# Tuning a minibinder for a cyanobacterial (2Fe-2S)-binding protein

How can one small protein satisfy both greasy and charged surfaces? The site on this (2Fe-2S)-binding protein from Cyanophyceae mixes leucines and aromatic rings with arginines and polar loops. A binder must cover the nonpolar parts while finding partners for the polar groups it buries.

Target sequence: MKENFSTNAKIPASIKTRRDFLTYTLGGTAASLAIGYLFPKVSQGHEISLETLCSLYPKNSRCQNYLPGSLARDKDGKEIQANALLTTAKPGIPILVKGLPDKSVDYLIVQDGPKIAEYAINPTCTHLGCTVEWNLEKNHFICPCHGSQYDSQGRVVHGPAKRSLPLITVVVKQNQVSLVDRKPAVDPR

Starting binder, 64 residues in three helices: QFSFEELMEKLREIAENDPDFAKEMREFHKYTDEQEFSDEEIFQKYEMMVFFAEILDEEEEEEQ

Modelled complex:
């Protein structure tokens, strides 16, 4: 059964589509006041843990001294230093890292700028769960089980898999790179 | 009624099926990271986005 969130709110008559609504809510500080006016009942007592908040919004001042997740490590088990990684990494070439408790691997992405992306690629094939491997010659992740292929951003490009590789969250702060075992708020691809 | 994590999952599902919504969610996420919103403000924004996405889509489908 689908539950309604706030049926008591008054919605402006000019809002008729999702785009109208999102435009209305994305306005700066005025939008925050308008939301409180439209949905007063939902303003009560909600807290977001620092682990969740700082995984989603690491620039928030409450996160200044809070690093969520687990430190990313290279193949030798050494903690990754963000500045050092950025001097040696080639943008668009995924970088194998460790750090999450299950001893699995993930792939960091370096973007133009250069900067470390705020997501990493989980190499679990979306067909049946085998671990894909980066193939440098083909510039694809290739699944050894049934041959699914994914591009350097983890987007599916050859079946039998039908969905892109899962993502995890990456937080870069104070020259540290942290892996958080949760999906990004929105898929950036 | 919904936890924050449930709201996040609902938004991800909507964005998977609507590229324009996904683009707007990316802009919203970037903007929110640049602001000093309180937990209640963030929670309210997520609740409103799910509410409107689900209600407005139902109205559009019924009109067709």
């Amino acid at each position: 059964m689908k539950e309604n969130f706030s049926t008591n709110a008054k919605i402006p008559a000019s809002i008729k589509t999702r785009r109208d609504f999102l435009t209305y809510t994305l306005g700066g500080t005025a939008a925050s006041l308008a939301i409180g006016y439209l949905f007063p009942k939902v303003s009560q007592g909600h807290e977001i843990s620092l682990e969740t908040l700082c995984s989603l919004y690491p620039k928030n001042s409450r996160c200044q001294n809070y690093l969520p997740g687990s430190l990313a490590r290279d193949k030798d088990g050494k903690e990754i230093q963000a500045n050092a990684l950025l001097t040696t990494a080639k943008p668009g070439i995924p970088i194998l890292v460790k750090g999450l408790p299950d001893k699995s691997v993930d792939y960091l992405i370096v973007q133009d700028g250069p900067k470390i992306a705020e997501y990493a690629i989980n190499p679990t094939c979306t067909h049946l769960g085998c671990t894909v491997e980066w193939n440098l010659e083909k510039n694809h992740f290739i699944c050894p089980c049934h041959g699914s292929q994914y591009d350097s951003q983890g987007r599916v490009v050859h079946g039998p898999a039908k969905r892109s590789l899962p993502l995890i969250t990456v937080v870069v702060k104070q020259n540290q790179v942290s892996l958080v075992d949760r999906k990004p708020a929105v898929d950036p691809r | 009624q919904f936890s924050f994590e449930e709201l996040m999952e609902k938004l991800r599902e909507i964005a998977e099926n609507d590229p324009d919504f996904a683009k707007e969610m990316r802009e919203f996420h970037k903007y929110t990271d640049e602001q000093e919103f309180s937990d209640e403000e963030i929670f309210q924004k997520y609740e409103m986005m799910v509410f409107f996405a689900e209600i407005l889509d139902e109205e559009e489908e019924e009109e067709q």

All structures and outcomes here come from a prediction model, without experimental confirmation. Mutations are in the binder, and each trial is compared with the baseline, the best design so far. Only improvements are carried forward.

## Trial 1: F2Y/Y31F/K45L

Problem: What does F2Y/Y31F/K45L do, in the opening loop and helices 2 and 3?

Solution: Predicted binding is about unchanged. Position 2 has no steady contact either way, while F31 keeps target L26 and adds target A31. L45 trades a hydrogen bond to the backbone of target T25 for packing against target I35, so gains and losses may cancel.

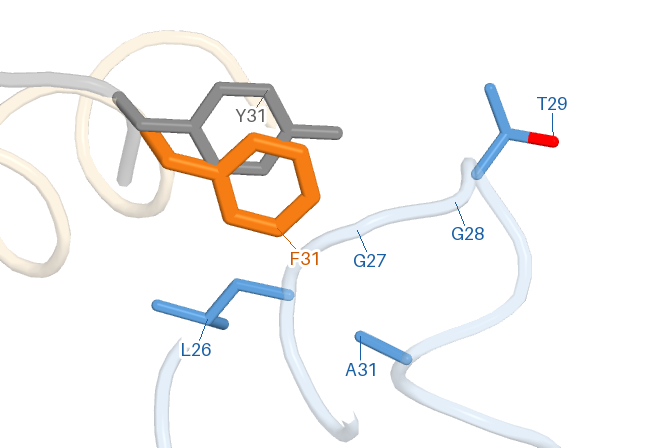
Y31F near target L26 and A31, with the old side chain gray, the new one orange and target residues blue. Throughout, dashed lines are the polar contacts of just the one model drawn; the discussion ignores those that don't recur across predictions.

## Trial 2: D39L/M49L/V50A

Problem: How does helix 3 take D39L/M49L/V50A?

Solution: The model finds binding less likely. L39 packs against target I48 and L53, but cannot make aspartate's salt bridge to target R62 or hydrogen bond to the I48 backbone. L49 keeps target L22 but loses target F21, and position 50 stays uninvolved. Either loss could contribute.

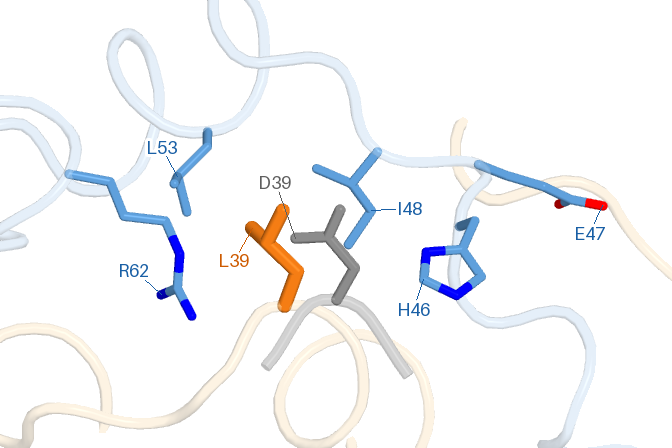
D39L with target I48, L53 and R62.

## Trial 3: M8V/E9L/E47D

Problem: What follows from M8V/E9L/E47D in helices 1 and 3?

Solution: Binding becomes far less likely, by the model, which cannot place the binder reliably. In the baseline, M8 rests against target L56 and A185, E9 grazes target K183, and E47 meets target V42. Shortening positions 8 and 47 may remove support, but no mutation is isolated.

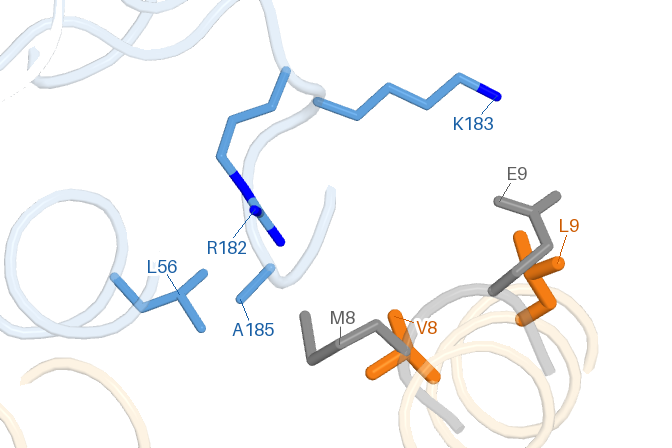
M8V/E9L laid onto the baseline pose, near target L56, K183 and A185.

## Trial 4: F2P/F4Y/K10F

Problem: How does F2P/F4Y/K10F, near the N-terminus, fare?

Solution: This variant is much less likely to bind in the model, and its placement is uncertain. Of these positions, only F4 had steady contacts, with target I48, T52 and L56. A hydroxyl may suit that largely nonpolar patch poorly, though the other mutations could also be responsible.

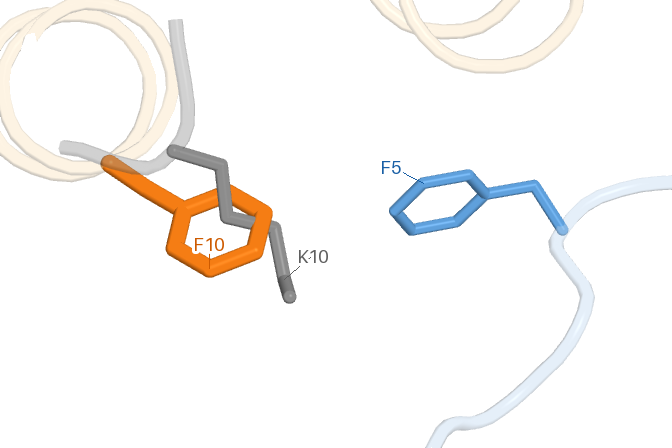
K10F laid onto the baseline pose, near target F5.

## Trial 5: F43Y

Problem: What does the added hydroxyl of F43Y do in helix 3?

Solution: The model rates binding more likely, and F43Y joins the baseline. Both rings lie against target H46, with no new hydrogen bond to explain the gain. Elsewhere, binder I14 reaches target R18 and binder R12 no longer crowds the like-charged target R182, so the benefit may be indirect.

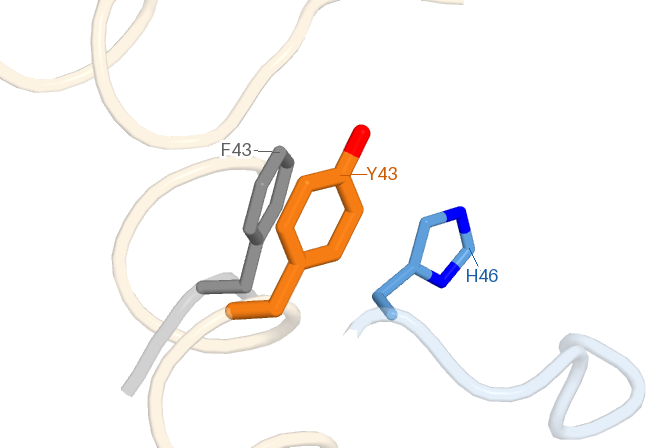
F43Y beside target H46.

## Trial 6: E41Q/F52Y/I55E

Problem: What happens to helix 3 with E41Q/F52Y/I55E?

Solution: The predicted chance of binding falls. F52 sat against target I11, F21 and F39, whereas Y52 only brushes target I15. The binder shifts, and its own F21 leaves target R18 and L22. Positions 41 and 55 make no steady contacts, making the more polar ring a plausible but unproven cause.

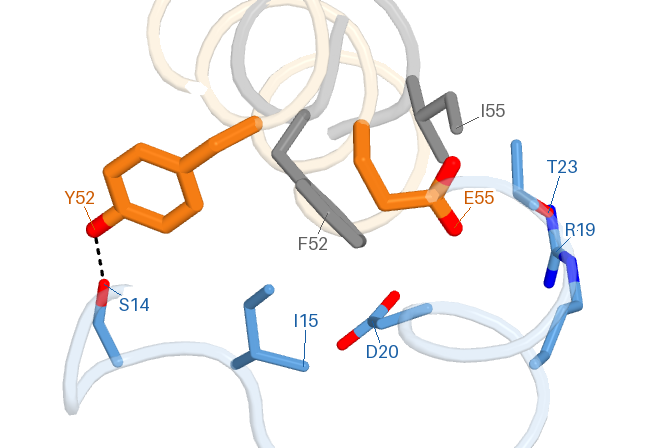
F52Y/I55E near target I15 and R19, with the old binder laid onto the new pose.

## Trial 7: K45A

Problem: What comes of trimming a helix 3 lysine with K45A?

Solution: By the model, the binder is less likely to bind. In this baseline K45 only grazes target S32, and A45 only grazes target I35, so contacts explain little. Since leucine was tolerated in trial 1, side-chain size may matter more than charge.

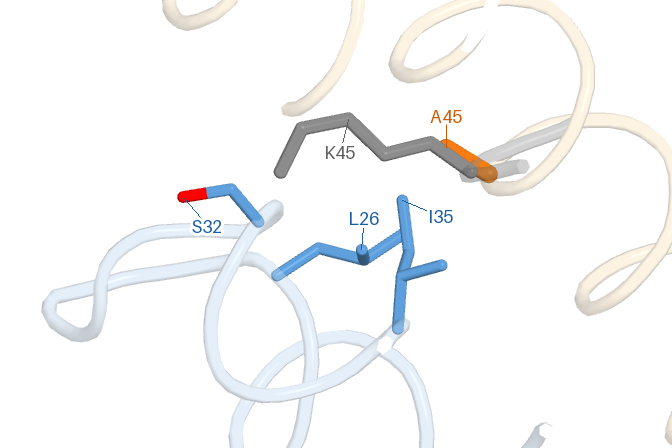
K45A with target L26, S32 and I35.

## Trial 8: E36Y

Problem: How does E36Y play out in the loop between helices 2 and 3?

Solution: Modelled binding becomes far less likely. E36 packs against target N60 and S61 and hydrogen-bonds to the serine's side chain and backbone. Y36 merely skims target S61 and R62. A bulky ring apparently cannot replace a carboxylate at this polar loop.

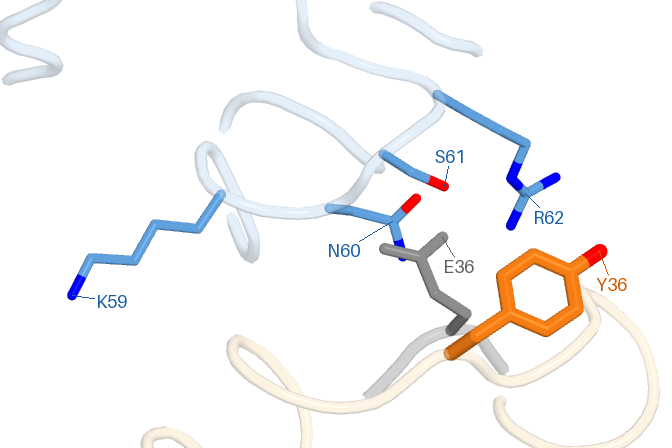
E36Y with target N60, S61 and R62.

## Trial 9: R12E/D20E/F52Y

Problem: What does R12E/D20E/F52Y do, with one mutation in each helix?

Solution: Binding is less likely, the model predicts. E12 loses arginine's packing against target K183 and hydrogen bond to the target P184 backbone, and E20 leaves target R19. Y52 keeps target F21 and gains R18, but loses target I11 and F39. Both trials containing F52Y lose ground, though neither tests it alone.

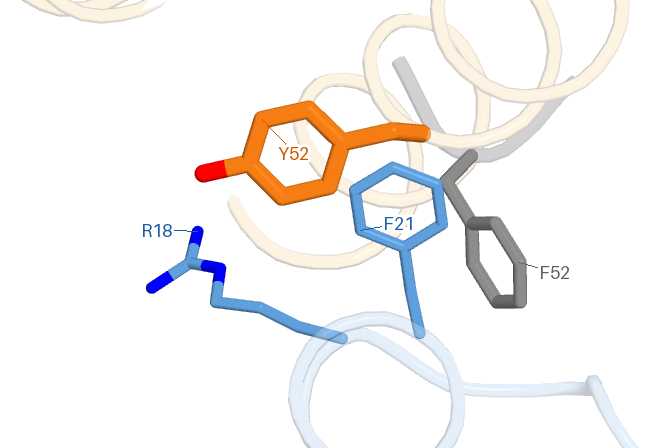
F52Y near target R18 and F21, with the old binder laid onto the new pose.

## Trial 10: L56E

Problem: What is the effect of L56E, a new charge late in helix 3?

Solution: The model judges this variant less likely to bind. Like leucine, E56 touches target T17 and R18, and it adds a salt bridge and a backbone hydrogen bond to R18. However, binder I14 and A53 lose that arginine, and binder F51 loses target F39. Lost packing and the cost of stripping water from a charge may outweigh the new bonds.

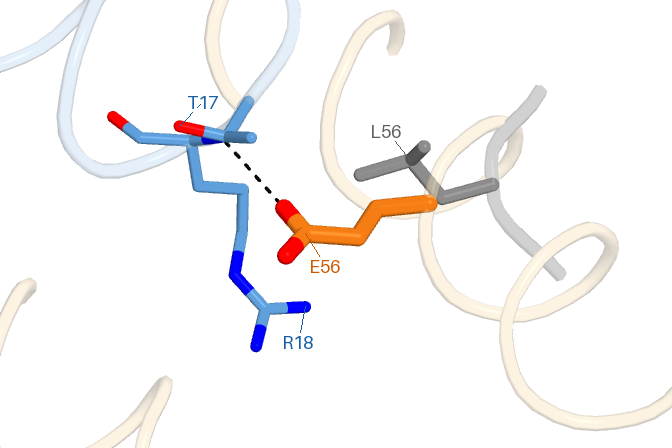
L56E near target T17 and R18, with the old binder laid onto the new pose.

## Trial 11: A53V

Problem: Does the extra bulk of A53V in helix 3 matter?

Solution: Predicted binding holds level, and the baseline stays. Both residues pack against target R18, so valine seems to fit without adding anything useful.

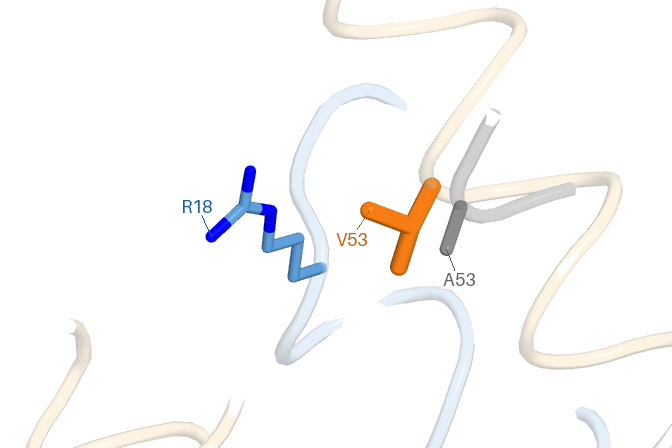
A53V beside target R18.

## Trial 12: D18E/A22I/F37L

Problem: How does D18E/A22I/F37L, in helix 2 and its flanking loops, fare?

Solution: The modelled likelihood of binding drops sharply, and no dependable pose emerges. In the baseline, D18 forms a salt bridge with target R18, A22 grazes target V186, and the F37 backbone hydrogen-bonds to target N60 and R62. Crowding at position 22 or altered loop shapes could be responsible.

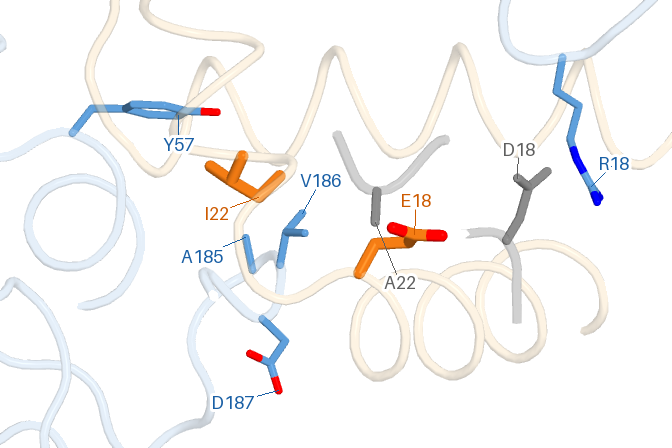
D18E/A22I laid onto the baseline pose, near target R18 and V186.

## Trial 13: Q35N/E36D/Y46H

Problem: What do the smaller side chains of Q35N/E36D/Y46H do in the second connecting loop and helix 3?

Solution: The design is more likely to bind, by the model, and becomes the baseline. D36 keeps the hydrogen bonds to target S61 and adds one to target N60. Binder H46 preserves tyrosine's hydrogen bond to target Y57 and also packs against it, while N35 gives up a faint touch on target N60. Compact polar groups may fit more snugly here, but no single mutation can take the credit.

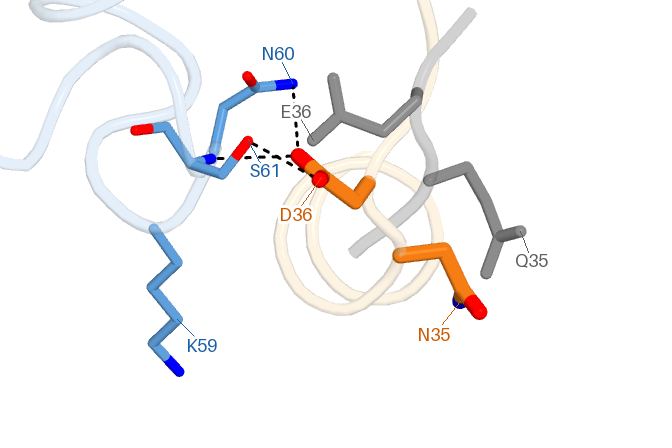
E36D/Q35N with target K59, N60 and S61.

## Trial 14: D20E/E41Q/Q44K

Problem: What does rearranging charges with D20E/E41Q/Q44K do to helices 2 and 3?

Solution: The model sees little difference, so the baseline stands, although the pose shifts. Position 20 has no steady partner, Q41 just reaches target S32, and K44 loses light contact with target I35 and K41. These positions appear peripheral.

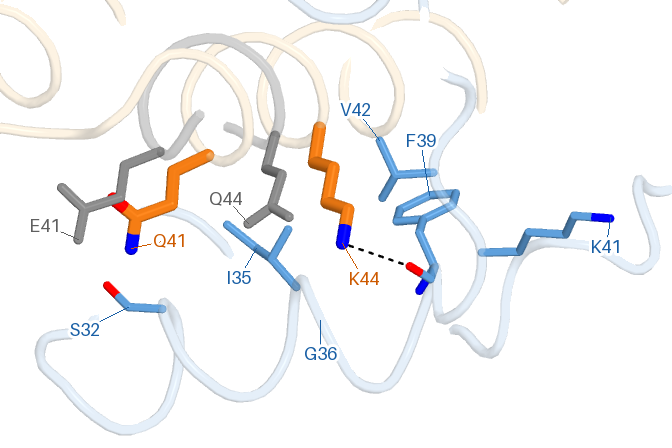
Q44K/E41Q with target S32, I35 and K41.

## Trial 15: F51E

Problem: What happens when F51E swaps a helix 3 ring for an acid?

Solution: Binding is about as likely as before in the model, and the baseline is kept. F51 packs against target L38 and F39, while E51 hardly reaches F39. That packing seems dispensable, perhaps because glutamate can face water.

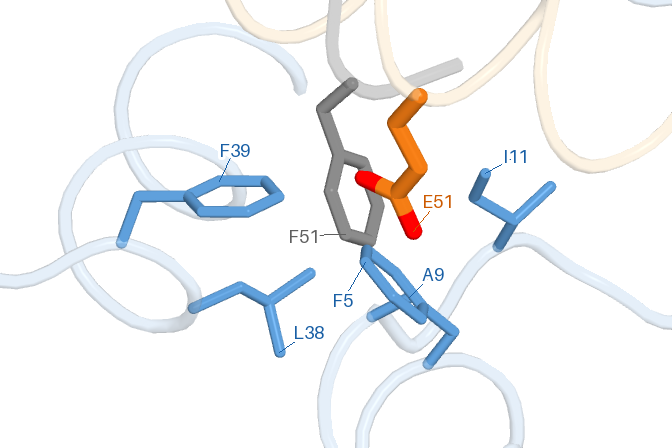
F51E with target L38 and F39.

## The resulting design

The best design carries Q35N/E36D/F43Y/Y46H. It is predicted to be far more likely to bind than the starting binder, with a confidently modelled interface.

Final sequence: QFSFEELMEKLREIAENDPDFAKEMREFHKYTDENDFSDEEIYQKHEMMVFFAEILDEEEEEEQ

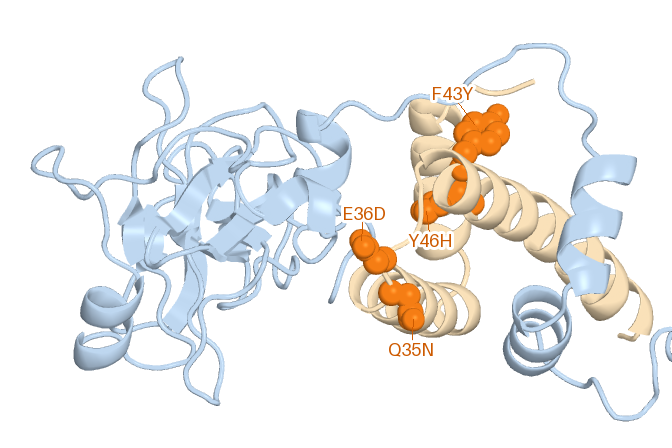
The final complex, with the target pale blue, the binder pale orange and side chains that differ from the start as orange spheres.

## What this target wants

The predictions favor a carboxylate at binder position 36, facing target N60 and S61, and tyrosine at 43 against target H46. They also favor a compact hydrogen-bonding ring at 46 beside target Y57, though histidine is only tested with other mutations. Binder D18 and D57 pair with target R18, and binder D39 with target R62.

Nonpolar packing comes from binder F4 and M8 on target L56, and from binder F52 and L56 on target F21. Of these, only position 56 is tested alone, where leucine is preferred to glutamate. Position 45 seems to need more than alanine, while 51 tolerates glutamate and 53 valine.

The predictions argue against a bulky ring at 36 and, less firmly, against tyrosine at 52 or removing the acid at 39. They also warn against gaining a salt bridge at the expense of nearby packing.